Interviewer: This site, on a protein-disulfide isomerase from Natrialbaceae, mixes greasy side chains with acidic ones and polar backbone. How does a minibinder cover it without leaving buried polar groups unpartnered?

The target sequence is: MHRRSFLTLAGTGATLSIAGCTSVFEASLPDDLEGTEPDSDQLPAPSIGSGPVAIDVYEDFGCPSCHDFQADVFPDLEKRLLETDEATYRHRDFPLPADDQSVAMASVARAVQAETMTDDDPAGEFFTYKRAVIAADDWSEDALVDLAASEADIDRNVVADALEEGTYSPTLVADWNRGDEAGVEGTPTVVVDGEQVEDPFDLEAIVSSVEDAT

The starting binder is: SEERAYKRLEQAKESLEEMKELKKNFQKAYEEFQKKIRENPSEEVLKDFQKKEKKFLQDFPQTFWQFTIAMTYFLKYFGYEVSKEALFAFVISQ

A model of the two together, with the target as the first chain:
């Protein structure tokens, strides 16, 4: 009786409950980031635009829906809200992970940011790398590091060392914690001035949320 | 656009098939675990199942999220409202 009792709670009840579905399906910190202390001051959020309303987009580099967002939503979002100085787009890392390499891709992108940022350009070449890695066919560690060196014109060894040592894992954990506290359950998730947009692919809802925040 | 709505339906179908496979594989893993623990109750058998359970609890909710986004887009384009709870009940019934 005792042995079967302890297994019932672990196996069936939690996964089949309709009444508790949202609490059962909460996101978990990726294994690769366990044990890392967050540091929200290590790197600024990479951003595009200078408008007063913040658009935080929680993304996973390995997530196909995030790639669809970048292809199908972002270009019009940029034209309507960023080029018009109505909002600032901020990239927030939220590795689910959607791919075994999601944390590695995010880590290399942050290393690229750190090596290329200036006081006047806190994103540096982050978005250049983001676009390149999303388009790439090969996400092996060597390929990720080689791409960083070629696209951002930086020392390959600096990026390789940062990836191996987990130099920017504290930034990734800080972003992940921020998303978890905001109620992010999947990617992409769009948060406008602290309020989550129900459908991240609905550009008109995003525009309306920005207008409501001003 | 209507083209984008049907692209979302196609994505929802893919996510649904993935969830059905995840559910099927987890059910098989649970049945296998029950057999192994009855025959040889050990911490090793329990830890092996806990690893599979953790993977399922990571993968299934993420795939359901993707299904919800795609299906909601498609249904709203054609004028229908749908809740996350109704979508979950539908998926579980499959």
């Amino acid at each position: 009786m005792h042995r079967r009792s302890f297994l019932t709670l672990a196996g069936t009840g939690a996964t089949l409950s309709i009444a508790g579905c949202t609490s059962v399906f909460e996101a978990s910190l990726p294994d690769d980031l366990e044990g890392t202390e967050p540091d929200s001051d290590q790197l600024p959020a990479p951003s595009i635009g200078s408008g007063p309303v913040a658009i935080d987009v929680y993304e996973d580099f390995g997530c196909p829906s995030c790639h669809d967002f970048q292809a199908d939503v972002f270009p019009d979002l940029e034209k309507r809200l960023l080029e018009t100085d109505e909002a600032t787009y901020r990239h927030r890392d939220f590795p689910l992970p959607a791919d075994d390499q999601s944390v590695a891709m995010a880590s290399v992108a942050r290393a690229v940011q750190a090596e290329t940022m200036t006081d006047d350009d806190p994103a540096g070449e982050f978005f250049t790398y983001k676009r390149a890695v999303i388009a790439a066919d090969d996400w092996s560690e060597d390929a990720l590091v080689d791409l960083a060196a070629s696209e951002a014109d930086i020392d390959r060894n600096v990026v390789a060392d940062a990836l191996e040592e987990g130099t920017y894992s504290p930034t990734l954990v800080a972003d992940w914690n921020r998303g978890d506290e905001a109620g992010v359950e999947g990617t992409p998730t769009v948060v406008v001035d602290g309020e989550q947009v129900e459908d991240p692919f609905d550009l008109e809802a995003i525009v309306s949320s920005v207008e409501d925040a001003t | 656009s209507e083209e984008r709505a049907y692209k979302r339906l196609e994505q929802a179908k893919e996510s649904l098939e993935e969830m059905k496979e995840l559910k099927k594989n987890f059910q098989k893993a649970y049945e296998e675990f029950q057999k192994k623990i009855r025959e040889n109750p050990s911490e090793e058998v329990l830890k092996d199942f806990q690893k599979k359970e953790k993977k399922f609890l990571q993968d299934f909710p993420q795939t359901f999220w993707q299904f919800t986004i795609a299906m909601t887009y498609f249904l709203k384009y054609f004028g229908y409202e749908v809740s996350k709870e109704a979508l979950f009940a539908f998926v579980i019934s499959q």

Designer: We can compare each mutant with the incumbent, the best design so far. Every complex here is a computed model, and every binding outcome is a prediction drawn from it.

Interviewer: What does Q66E do in the binder's second helix?

Designer: It is predicted to boost binding greatly. The starting binder has no reliable placement, so the contacts of Gln66 are unknown, but Glu66 hydrogen-bonds to target Ser65. A carboxylate is a good acceptor for a hydroxyl and may help anchor the helix. This mutant becomes the incumbent.

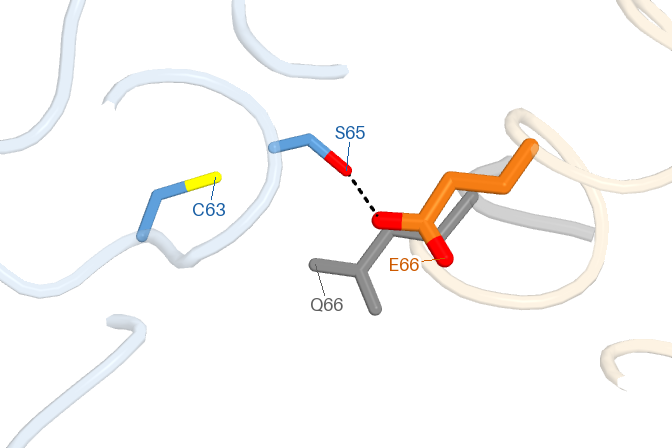
Q66E near target Cys63 and Ser65, with the old side chain gray, the new one orange and target residues blue. These views use one predicted model apiece and draw its polar contacts as dashes; only those that persist from model to model count as bonds in the text.

Interviewer: And K23R, in the first helix?

Designer: Predicted binding stays about level. Lys23 has no lasting partner, and Arg23 only grazes target Thr8. The binder shifts, separating its Tyr30 from target Ala10 and its Phe88 from target Leu16. The incumbent stands.

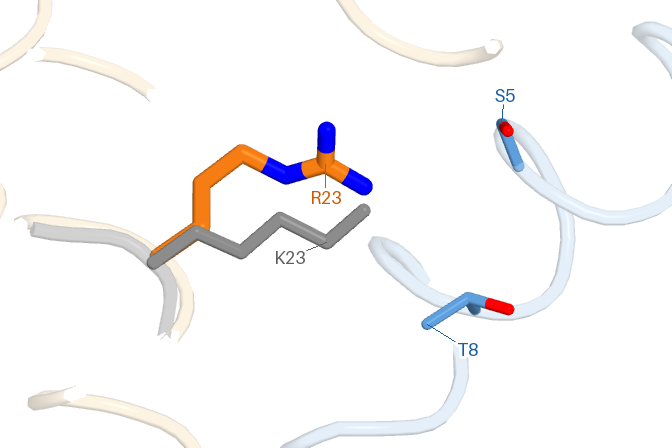
K23R with target Ser5 and Thr8.

Interviewer: What about L57K, in the second helix?

Designer: Little change in binding is expected, so the replacement is not kept. Leu57 makes no consistent contact, while Lys57 hydrogen-bonds to target Ser23 and rests against Val24. However, the binder moves and its Phe88 leaves target Leu16, which may offset the gain.

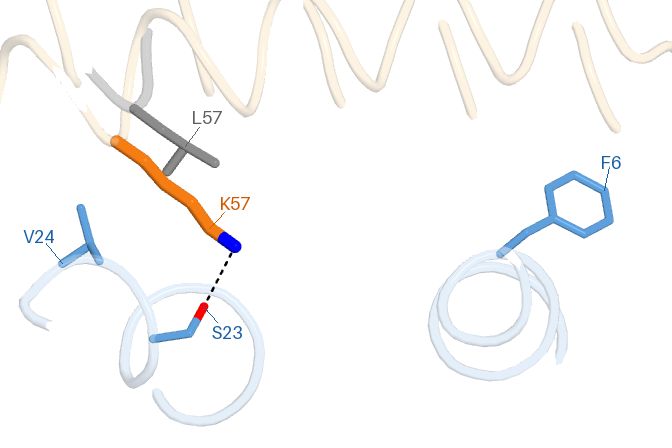
L57K with target Phe6, Ser23 and Val24.

Interviewer: Y73F takes a hydroxyl off the same helix. What follows?

Designer: Modelled binding is much the same. Tyr73 only brushes target Asp199 and Asp202, and Phe73 still brushes Asp199, so the hydroxyl seems to contribute little. Binder Pro61 also loses target Phe25. Tyrosine stays.

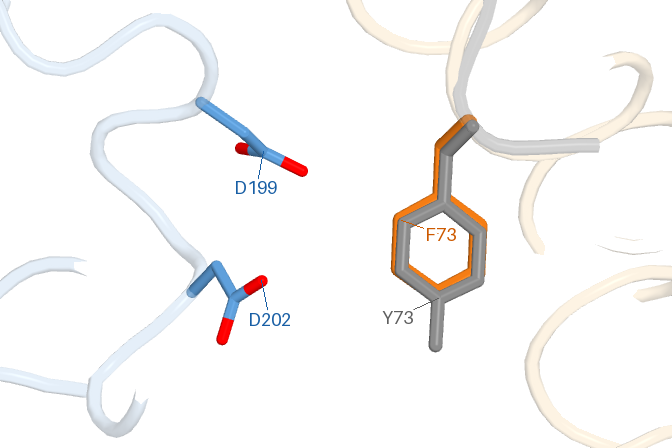
Y73F beside target Asp199 and Asp202.

Interviewer: How does E53D fare, also in the second helix?

Designer: It leaves predicted binding essentially unchanged. Glu53 skims target Ser5 and Phe6, and the shorter aspartate skims only Ser5, so there is probably little to lose. The incumbent keeps Glu53.

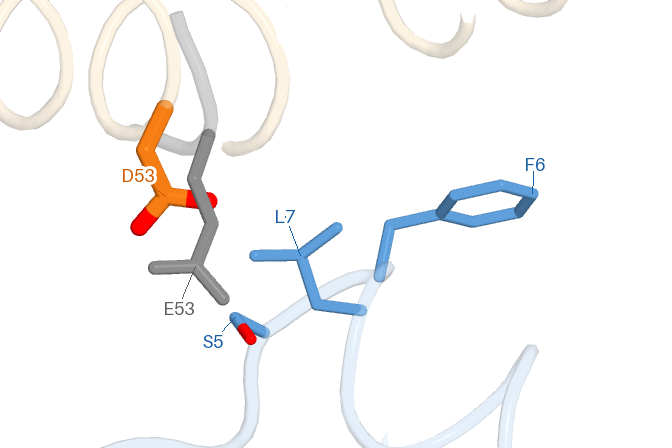
E53D with target Ser5, Phe6 and Leu7.

Interviewer: And I69R, further along that helix?

Designer: That replacement is predicted to diminish binding sharply, and it is dropped. Ile69 lies against target Asp199 and Pro200. Arg69 keeps the proline contact and hydrogen-bonds to the backbone of target Glu198, but forms no salt bridge. It likely trades compact packing for a charged group that is costly to pull from water.

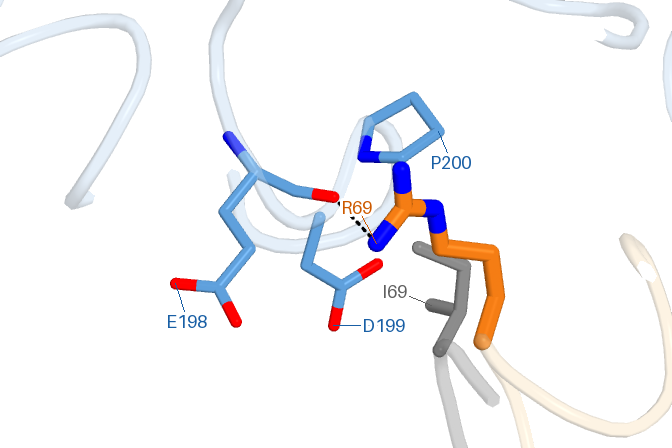
I69R with target Glu198, Asp199 and Pro200.

Interviewer: What happens with K23R in the first helix and P61R in the second, together?

Designer: The pair is predicted to boost binding, and both join the incumbent. Unlike the unengaged lysine, Arg23 hydrogen-bonds to the backbone of target Leu9. Pro61 touches just target Phe25, whereas Arg61 also lies along target Val24 and Glu26 and bonds to their backbone. Binder Gln58 gains a bond to the backbone of target Leu96 and binder Phe60 meets target Leu9, while binder Tyr30 leaves target Ala10.

Arginine suits exposed carbonyls, and removing proline may steady the helix. Since K23R alone is neutral, P61R appears to matter, but it may need its partner.

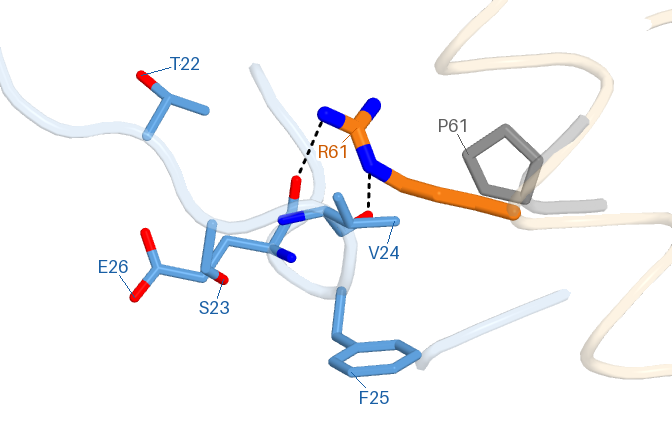
P61R along the target stretch from Thr22 to Glu26.

Interviewer: What does Y30F do in the first helix?

Designer: Computed binding holds steady. Tyr30 has no stable contact in this incumbent, and Phe30 settles against target Leu16. The contacts don't explain why that nonpolar pairing brings no benefit. The replacement is not carried forward.

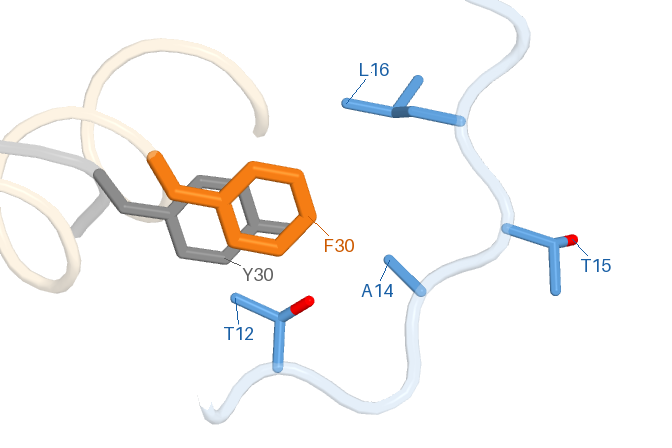
Y30F with target Thr12, Ala14, Thr15 and Leu16.

Interviewer: And F88R, in the third helix?

Designer: It is predicted to diminish binding, so Phe88 remains. The ring nestles against target Leu9 and Phe25, and arginine retains only Phe25. The binder repositions, and its Phe56 and Phe60 also lose Leu9. New contacts from binder Leu57 to target Val24 and binder Gln58 to target Pro97 apparently cannot make up for the disrupted hydrophobic cluster.

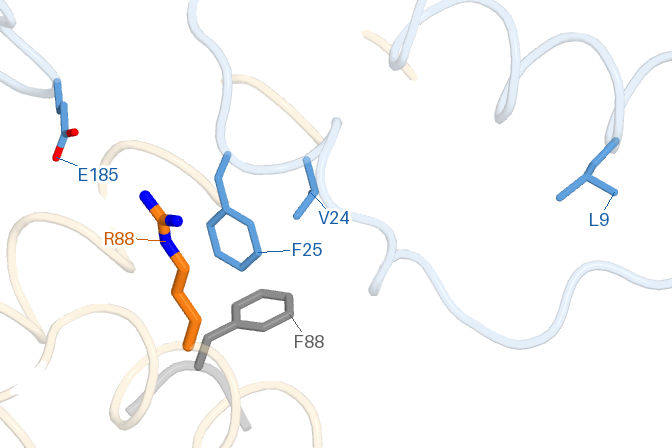
F88R among target Leu9, Val24, Phe25 and Glu185.

Interviewer: Back in the first helix, what about Q27T?

Designer: The prediction is for similar binding. Gln27 lightly touches target Ala10 and Thr12, while Thr27 hydrogen-bonds to the Ala10 backbone. That bond may merely replace one with water. The incumbent is unchanged.

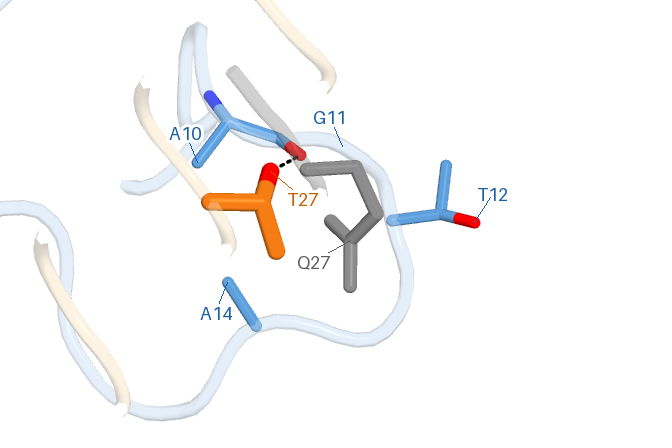
Q27T with target Ala10, Gly11, Thr12 and Ala14.

Interviewer: How does Q58I turn out, in the second helix?

Designer: A large boost in binding is predicted, making this mutant the incumbent. Gln58 touches target Leu96 and hydrogen-bonds to its backbone. Ile58 gives up the bond but covers both Leu96 and Pro97. A branched hydrocarbon plausibly suits that nonpolar patch well enough to outweigh both the missing bond and a lost salt bridge between binder Lys54 and target Glu34.

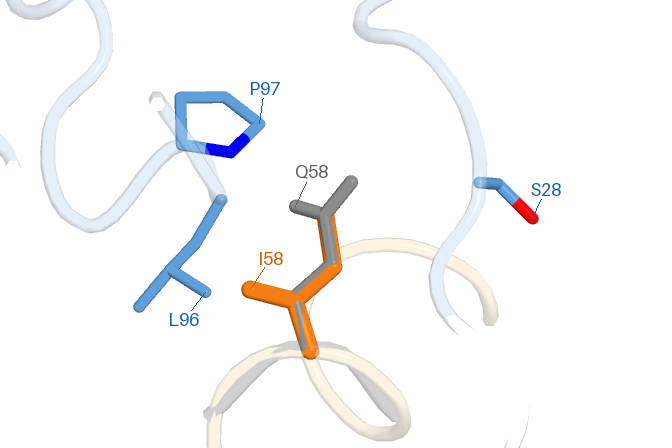
Q58I with target Ser28, Leu96 and Pro97.

Interviewer: And W65F, in the same helix?

Designer: Predicted binding is about equal. Trp65 spans the target loop from Glu185 to Pro188 and reaches Pro200. Phe65 still covers target Gly186, Thr187 and Pro188, and binder Phe88 gains target Val24, so a smaller ring may suffice. Tryptophan stays.

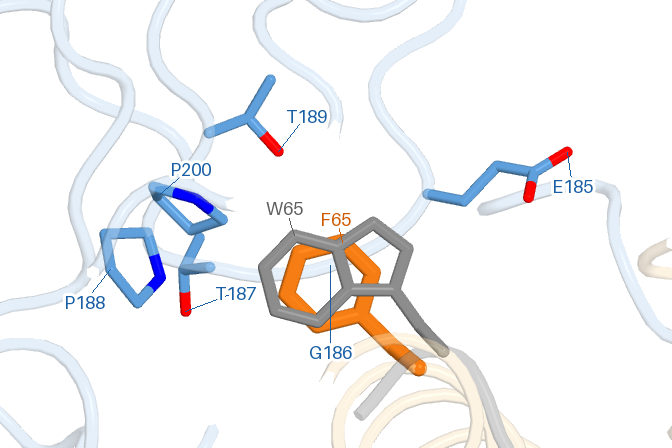
W65F with target Glu185 through Thr189, and Pro200.

Interviewer: What comes of R8E, in the first helix?

Designer: The charge reversal is predicted to diminish binding. Arg8 forms a salt bridge with target Asp199, whereas Glu8 puts a negative charge beside it, so repulsion is a likely cause. As the binder shifts, its Arg4 takes over the bridge and touches target Asp202, its Lys55 bonds to the backbone of target Ala98, and its Tyr30 loses target Leu7. Arg8 stays.

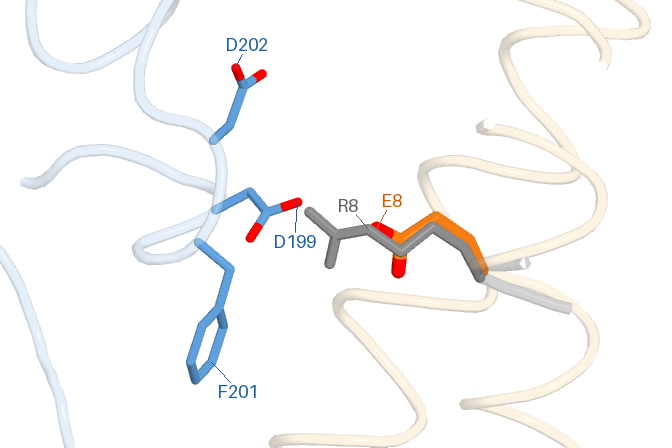
R8E near target Asp199, Phe201 and Asp202.

Interviewer: And T68V, in the second helix?

Designer: No appreciable effect on binding is predicted, probably because neither threonine nor the similarly shaped valine holds a contact with the target. Thr68 is retained.

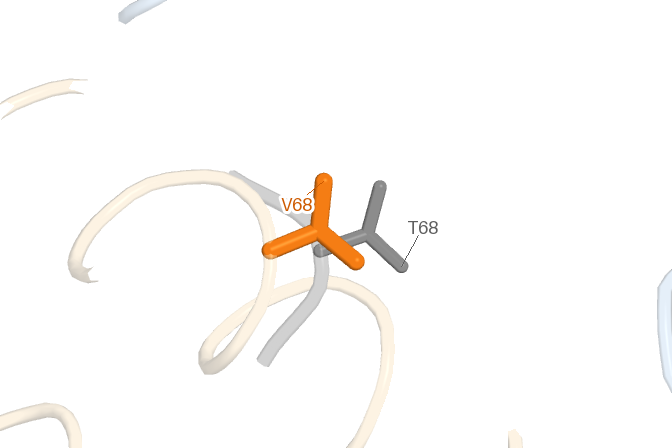
T68V, with no target residue close enough to draw.

Interviewer: What does Q27F do in the first helix?

Designer: Expected binding barely moves, and the incumbent stands. Here Gln27 rests on target Ala10 and hydrogen-bonds to the backbone of Gly11, while Phe27 finds no regular partner. With threonine also neutral, these contacts seem dispensable.

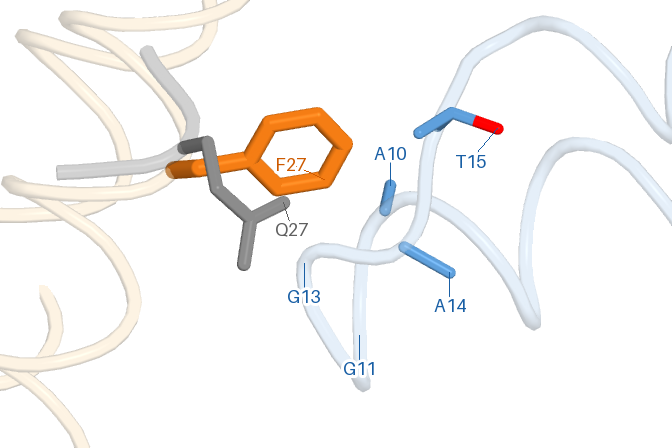
Q27F with target Ala10, Gly11, Gly13, Ala14 and Thr15.

Interviewer: Which design comes out best overall?

Designer: The one carrying K23R, Q58I, P61R and Q66E. It is predicted to bind far better than the start, with a confidently modelled interface.

Its sequence is: SEERAYKRLEQAKESLEEMKELRKNFQKAYEEFQKKIRENPSEEVLKDFQKKEKKFLIDFRQTFWEFTIAMTYFLKYFGYEVSKEALFAFVISQ

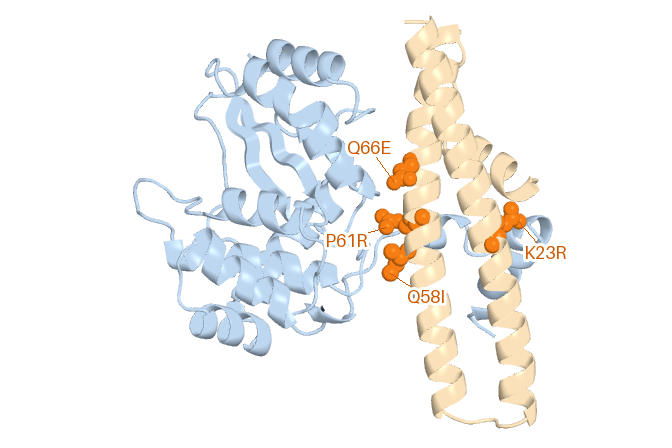
The whole final complex, with the target pale blue, the binder pale orange and side chains that differ from the start as orange spheres.

Interviewer: So what does this target want from a binder?

Designer: The predictions favor branched nonpolar side chains at binder position 58, against target Leu96 and Pro97, and at 69, against target Pro200. They favor aromatic rings at 88, for target Leu9 and Phe25, and at 65, over the target loop around Thr187. Among polar residues, they favor glutamate at 66 for target Ser65, arginine at 8 for target Asp199, and arginines together at 23 and 61, facing the backbone of target Leu9 and the target's Val24 and Phe25, respectively. They argue against arginine at 69 or 88, an acid at 8, and assuming that every added hydrogen bond helps.